Binder mutations against the mono-oxygenase ydhR

The binder covered a mostly helical surface of ydhR, a mono-oxygenase from Alphaproteobacteria. One target helix and the loop before it formed much of this surface, and a second helical stretch lay alongside. Both mixed acidic and basic side chains with small, uncharged ones.

Target sequence: MILEMVSFERPEGFSDADLLEDARSTVAKWRADPDLIRKHFARAEDGTIAGIYLWPDRAAAERAHDAEWVERFRARTGRTPRFAYFDIFMLIDNTADSVEEFPLD

Starting binder, a 92-residue miniprotein: SEDDEGLSPTGRRLRERMRENGYSEEDQEQVLRALKTGDYKNLSETAYAILAYGDDFDDEELAEFLREAKGKTPEEAREIAARIIAEARARR

This is the structural model for those sequences.
Amino acid sequence: MILEMVSFERPEGFSDADLLEDARSTVAKWRADPDLIRKHFARAEDGTIAGIYLWPDRAAAERAHDAEWVERFRARTGRTPRFAYFDIFMLIDNTADSVEEFPLD
Amino acid sequence: SEDDEGLSPTGRRLRERMRENGYSEEDQEQVLRALKTGDYKNLSETAYAILAYGDDFDDEELAEFLREAKGKTPEEAREIAARIIAEARARR
């Protein structure tokens, strides 16, 4: 189980409303992804923008965020995304009333 | 901000792409309304495909998808999209 954070600076001249409209332009794509478990579209306190993804494995994340995606993202936003990966070893979901554990190697 | 009919930078980019590729005014309107409102209901097959797959396809691939998926179920359309993506990646 992988948590992926894709972070970038606010695109030039984008308001918060522009960020939401841009996020909306990707909703149908992410809903159609067979591997994506969950995505949060977020703004950090310092203004950094992030997509936070839950994937079953690293390969699923890399298929979605390949070199072509990065090029198209740069063309669309003018920003270079940064990637951080976390191996999830425990997940508590109170809405689902569940605790799941995932072996680390 | 260049506000033509209240379009965001994203809305202007998508409208330009749709116009350059000869999509109908009705389809363009549906896409832009979905972006402005967040309501994805009652979209034409074309408007939905642009929102769902437009980033994954170049213009020729998107046109191919729209021809093949016409009148198909959502499940069939997803299978067609997956095949076109796989074929495109194999050529690269």

All structures and binding effects described here were predicted by computer, not measured in a laboratory. Each variant was made from, and compared with, the working design, meaning the best binder up to that point. Mutated positions always belong to the binder.

Variant 1. The mutation was L to V at position 51, in the third helix, where leucine had only grazed target S25, A28 and K29. For this binder, the change was predicted to hinder binding. The complex could not be placed with confidence, so new contacts were unknown. Valine is shorter and branches next to the backbone, which may have suited the helix less well.

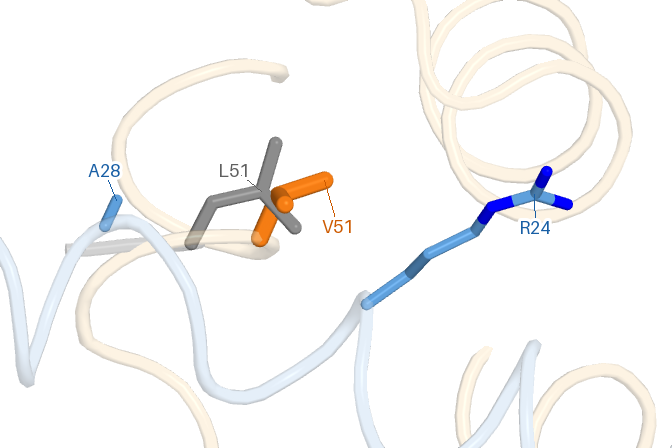
L to V at position 51 near target R24 and A28, with the old side chain gray, the new one orange and target residues blue. The close-ups each come from a single predicted structure, whose polar contacts are dashed; the text counts only contacts that most of the models share.

Variant 2. The mutation was R to I at position 92, the binder's last residue. Arginine had packed against target E68 and formed a salt bridge with it, while lying near the like charge of target R72. Following the mutation, the target was expected to be bound less well than by the working design. No reliable pose emerged. Isoleucine may have been a poor match for such charged surroundings.

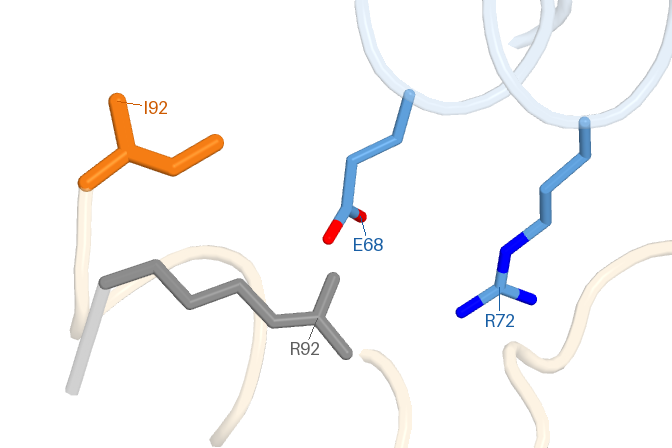
R to I at position 92, overlaid on the earlier design's pose, with target E68 and R72.

Variant 3. The mutation was T to Y at position 10, in the first helix, where threonine had packed against target D22 and hydrogen-bonded to it. Predicted affinity fell far below that of the working design, and the binding arrangement became uncertain. Tyrosine also carries a hydroxyl, but at the end of a large ring, so it probably could not make the same bond without crowding the site.

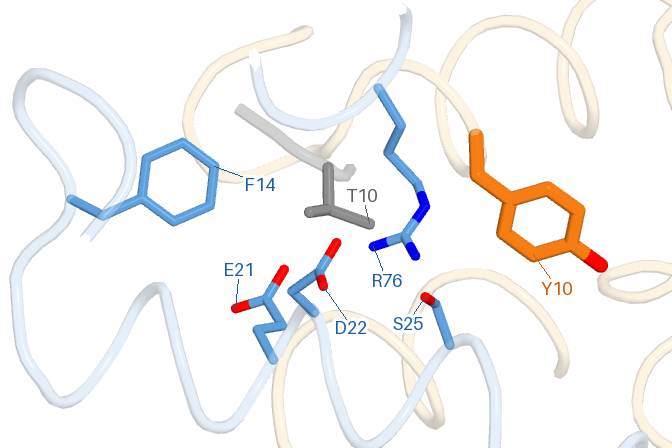
T to Y at position 10, overlaid on the earlier design's pose, with target F14, E21, D22, S25 and R76.

Variant 4. Two mutations were combined, L to K at position 35 and R to A at position 92. L35, in the second helix, had rested on target E21, R24 and S25, with a backbone hydrogen bond to R24, and R92 had paired with target E68. The modelled interface was much worse than the working design's and had no dependable geometry. Lysine may have put a charge into a packing site beside target R24, while alanine could not keep the salt bridge. Their effects could not be separated.

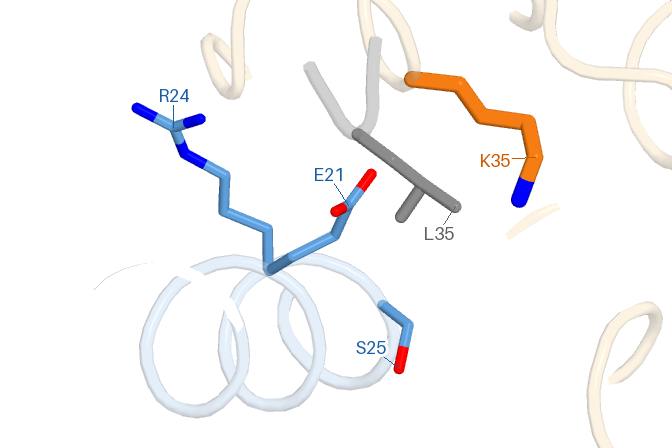
L to K at position 35, with target E21, R24 and S25.

Variant 5. The mutation was L to I at position 51, again replacing the leucine that lightly brushed target S25, A28 and K29. The calculation gave weaker binding, without a trustworthy pose. Isoleucine matches leucine in size but shares valine's branching near the backbone. The two results together suggested that shape mattered here, perhaps for the binder's own helix packing.

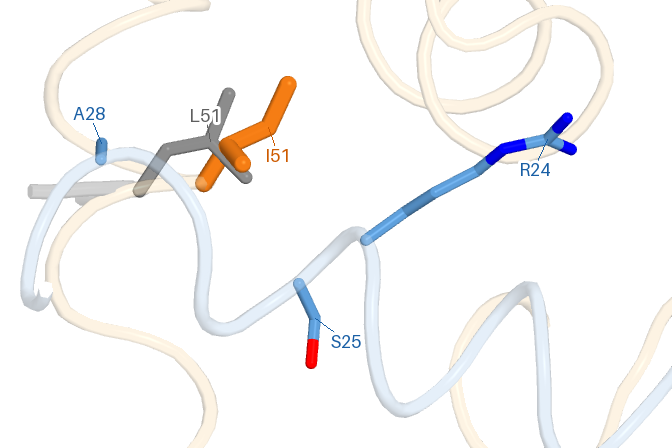
L to I at position 51, with target R24, S25 and A28.

Variant 6. The mutations were R to E at position 13 and R to I at position 92. R13, in the first helix, had packed against target R76 despite their shared charge, and R92 had bridged to target E68. Together they were predicted to hinder binding severely, and the complex was left poorly defined. The loss exceeded that of I92 alone, suggesting that E13 added harm. Glutamate might have attracted target R76, but it also brought negative charge to a helix facing target D18, E21 and D22.

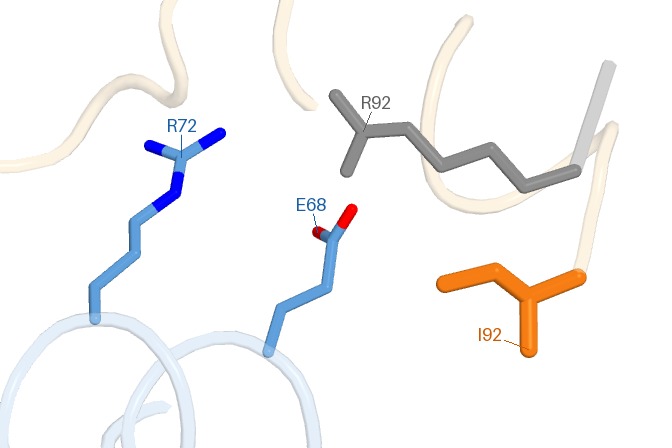
R to I at position 92, overlaid on the earlier design's pose, with target E68 and R72.

Variant 7. The mutation was R to Q at position 89, in the fifth helix, where arginine had formed a salt bridge with target D66. With glutamine, the target was expected to be held more weakly than by the working design. No convincing pose was obtained. The likely cost was the ion pair, which a shorter, neutral side chain could not supply.

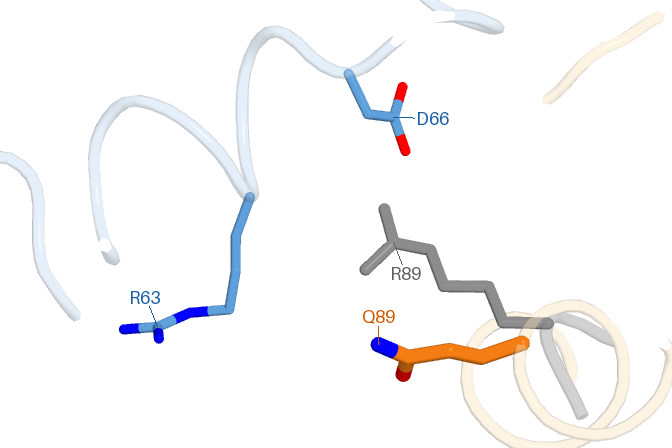
R to Q at position 89, overlaid on the earlier design's pose, with target R63 and D66.

Variant 8. The mutation was D to L at position 56, in the loop after the third helix, where aspartate had made a salt bridge with target K29. Computed affinity was diminished, and the binder's placement was unresolved. Leucine presumably left the lysine's charged tip without its partner.

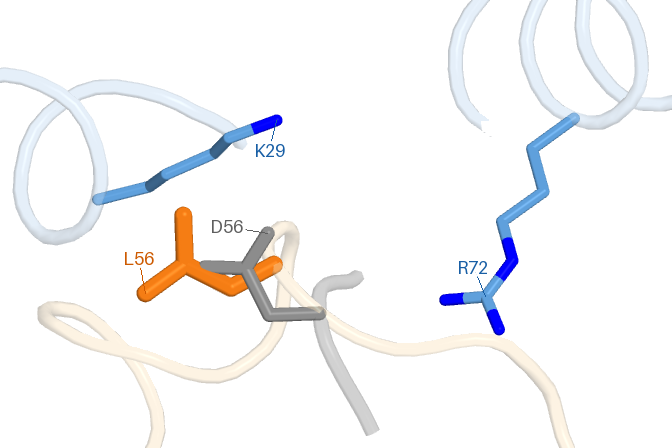
D to L at position 56, overlaid on the earlier design's pose, with target K29 and R72.

Variant 9. The mutation was A to R at position 52, in the third helix, where alanine had packed against target A28. The modelled interface was better, and this variant became the working design. R52 kept the contact with target A28 and reached target A32, probably because its long stem could lie across both small side chains. Elsewhere, binder S8 gained packing on target D18, and binder D55 on target T26 and K29. Binder R13 lost contact with target R76, and binder R92 was no longer close to target R72, so reduced repulsion may also have contributed.

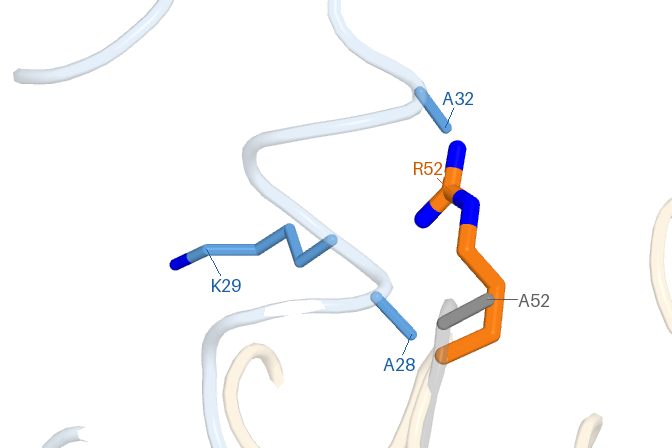
A to R at position 52, with target A28, K29 and A32.

Variant 10. The mutations were L to M at position 35 and R to D at position 92. In the working design, L35 had packed on target R24 and S25 and made its backbone bond to R24, while R92 no longer had a steady target contact. Computed binding was tighter, and both mutations were carried forward. M35 kept the backbone bond and packed on target E21 and S25. Binder L51 settled against target S25, and binder E61 gained a salt bridge with target R72. Flexible methionine may have fitted better, but neither mutation was tested alone. D92 lay near the like charges of target E68 and E71, so its contacts did not explain the gain.

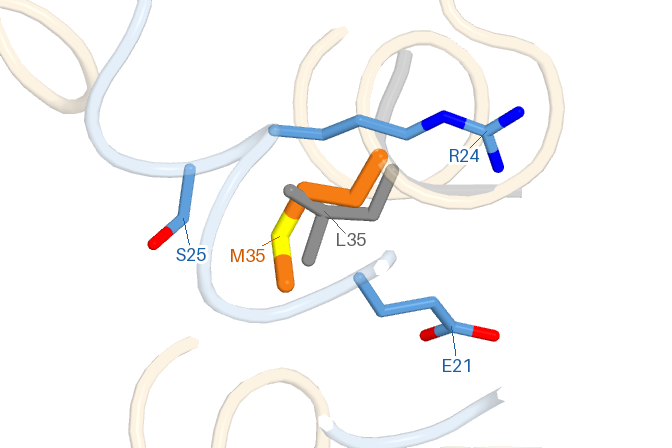
L to M at position 35, with target E21, R24 and S25.

Variant 11. The mutations were M to Q at position 35 and G to D at position 38. M35 had packed on target E21 and S25 and bonded through its backbone to target R24, which G38, in the following loop, had scarcely reached. The pair was predicted to hinder binding greatly, and no pose could be trusted. Glutamine may have been too polar for the packing site, or the loop may have needed glycine's backbone freedom. Either mutation could have been responsible.

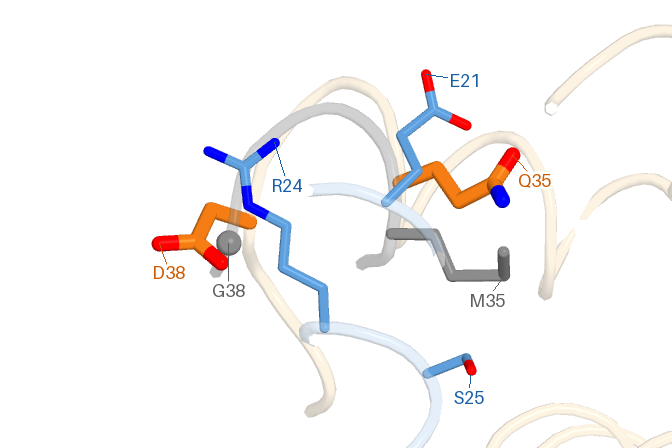
M to Q at position 35 and G to D at position 38, overlaid on the earlier design's pose, with target E21, R24 and S25.

Variant 12. The mutation was P to F at position 74, in the fifth helix, where proline had made no lasting contact with the target. After this change, the target was expected to be bound less well than by the working design. F74 made no lasting contact either, and the only difference was that binder D92 was no longer near target E71. The contacts did not account for the loss, which may have arisen within the binder's fold.

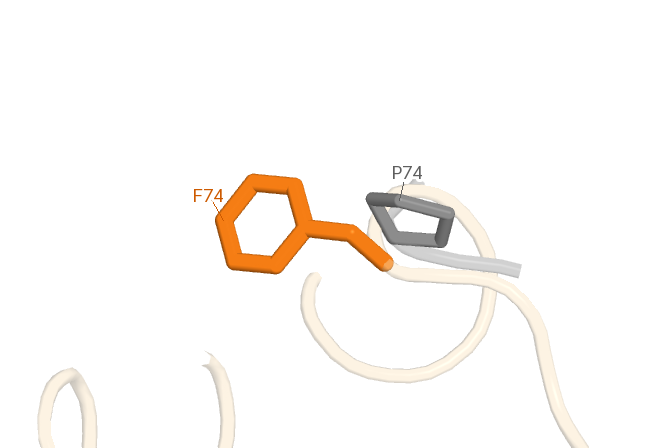
P to F at position 74, with no target residue close enough to be drawn.

Variant 13. The mutation was R to A at position 52, restoring the starting residue where arginine had covered target A28 and A32. Predicted affinity dropped sharply, and the complex lost its well-defined pose. This mirrored variant 9 and supported the idea that the longer side chain's reach mattered, even with M35 and D92 present.

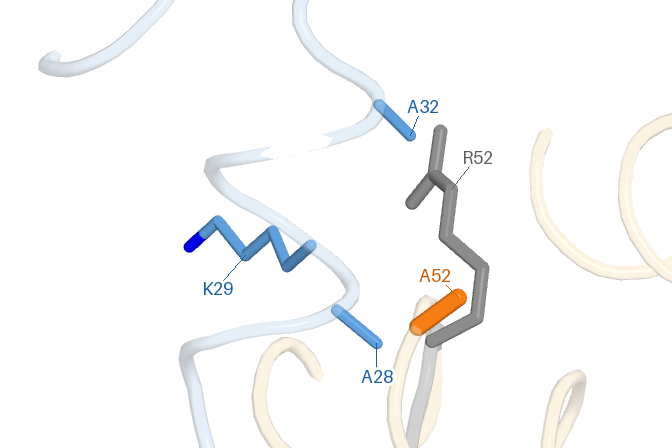
R to A at position 52, with target A28, K29 and A32.

Variant 14. The mutation was D to I at position 55, in the loop after the third helix. Aspartate had packed on target T26 and K29 and formed salt bridges with target K29 and R76. The modelled interface improved, and I55 joined the working design. Isoleucine gave up both ion pairs but packed on target S25, T26 and K29. Binder Y40 traded packing on target R24 for target A28 and gained a hydrogen bond to the backbone of target S25. Nonpolar packing here was probably worth more than the charges, particularly with binder D56 available to pair with the lysine.

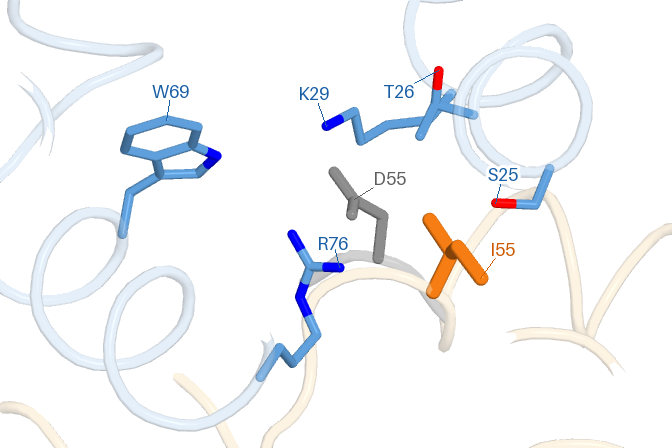
D to I at position 55, with target S25, T26, K29, W69 and R76.

Variant 15. The mutation was E to D at position 61, in the fourth helix, where glutamate had packed against target R72 and formed a salt bridge with it. The calculation indicated weaker binding. D61 lost both interactions and sat near the like charge of target E68. Binder Y40 also lost its hydrogen bonds to the target backbone and its packing on target A28. Being one carbon shorter, aspartate apparently could not reach the arginine.

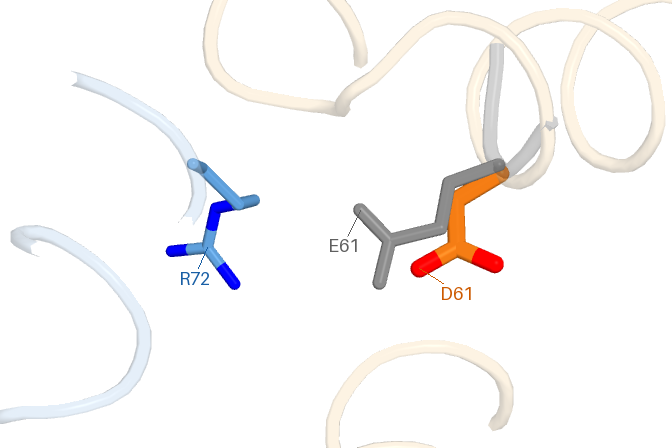
E to D at position 61, with target R72.

Variant 16. The mutations were E to D at position 60 and R to T at position 89. E60, in the fourth helix, had no stable target contact, whereas R89 had bridged to target D66 and E68 and packed on the latter. For this binder, the combination was predicted to hinder binding. D60 still had no stable contact, T89 only skimmed target E68, and binder Y40 lost the same contacts as in variant 15. Loss of the salt bridges was the likelier cause, consistent with variant 7, although D60 could not be ruled out.

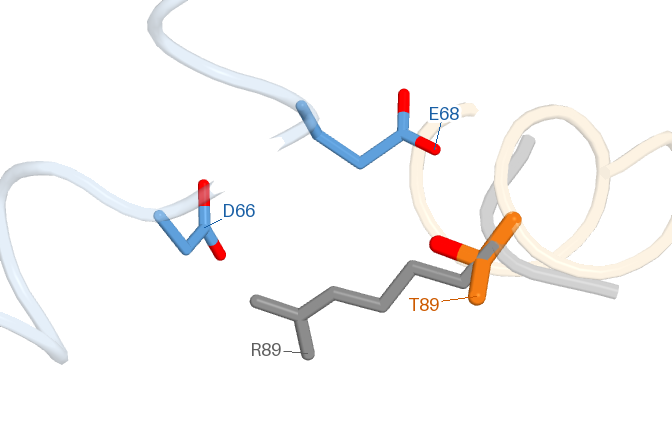
R to T at position 89, with target D66 and E68.

Variant 17. The mutation was I to F at position 85, in the fifth helix, where isoleucine had just reached target R72. The target was expected to be bound about as well as by the working design, which stayed unchanged. F85 packed against target R72, but binder Y40 lost its packing on target A28 and its bond to the backbone of target S25. The gain and losses may have cancelled.

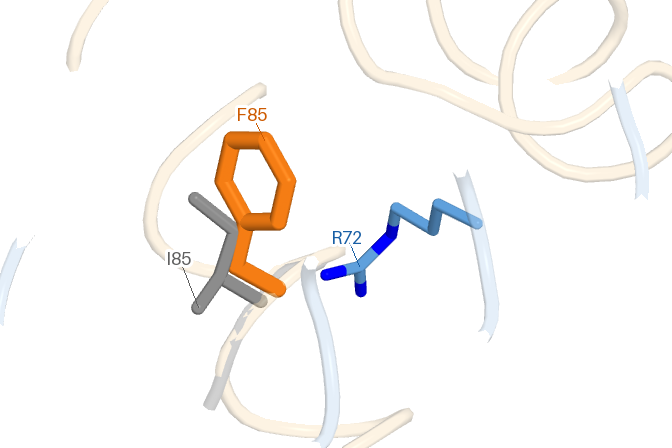
I to F at position 85, with target R72.

The best design overall was variant 14, which carried M35, R52, I55 and D92. Its predicted binding was far better than that of the starting binder, and its interface was modelled with confidence.

Final binder: SEDDEGLSPTGRRLRERMRENGYSEEDQEQVLRAMKTGDYKNLSETAYAILRYGIDFDDEELAEFLREAKGKTPEEAREIAARIIAEARARD

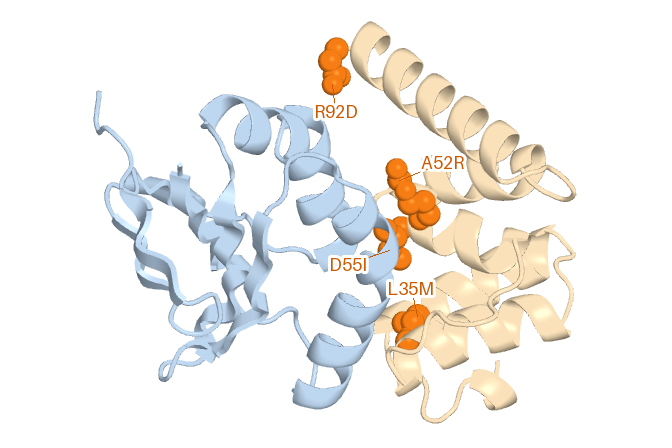
The whole final complex, with the target pale blue, the binder pale orange and side chains that differ from the start shown as orange spheres.

Against this target, the predictions favored close packing along the helix running from target D18 to A32. At one end, binder S8 and a compact T10 hydrogen-bonded to target E21 and D22, binder P9 lay on target F14 and D18, and binder K36 paired with target E21. In the middle, the favored binder residues were nonpolar: M35, L51 and I55 all packed on target S25, with binder Y40 bonding to the nearby target backbone. At the far end, the long R52 of the binder covered target A28 and A32 and clearly outperformed alanine.

The predictions also favored charged side chains that could reach their partners: binder D56 for target K29, binder E61 for target R72, and binder R89 for target D66 and E68. Position 55 was the exception, where packing outweighed salt bridges, and the value of D92 alone remained unknown. Binder changes to avoid were a bulky ring at 10, valine or isoleucine at 51, neutral residues at 56 or 89, a shorter acid at 61, phenylalanine at 74 and isoleucine at 92. Polar residues at 35 and acids at 13 or 38 were also disfavored, though only in combination with other mutations.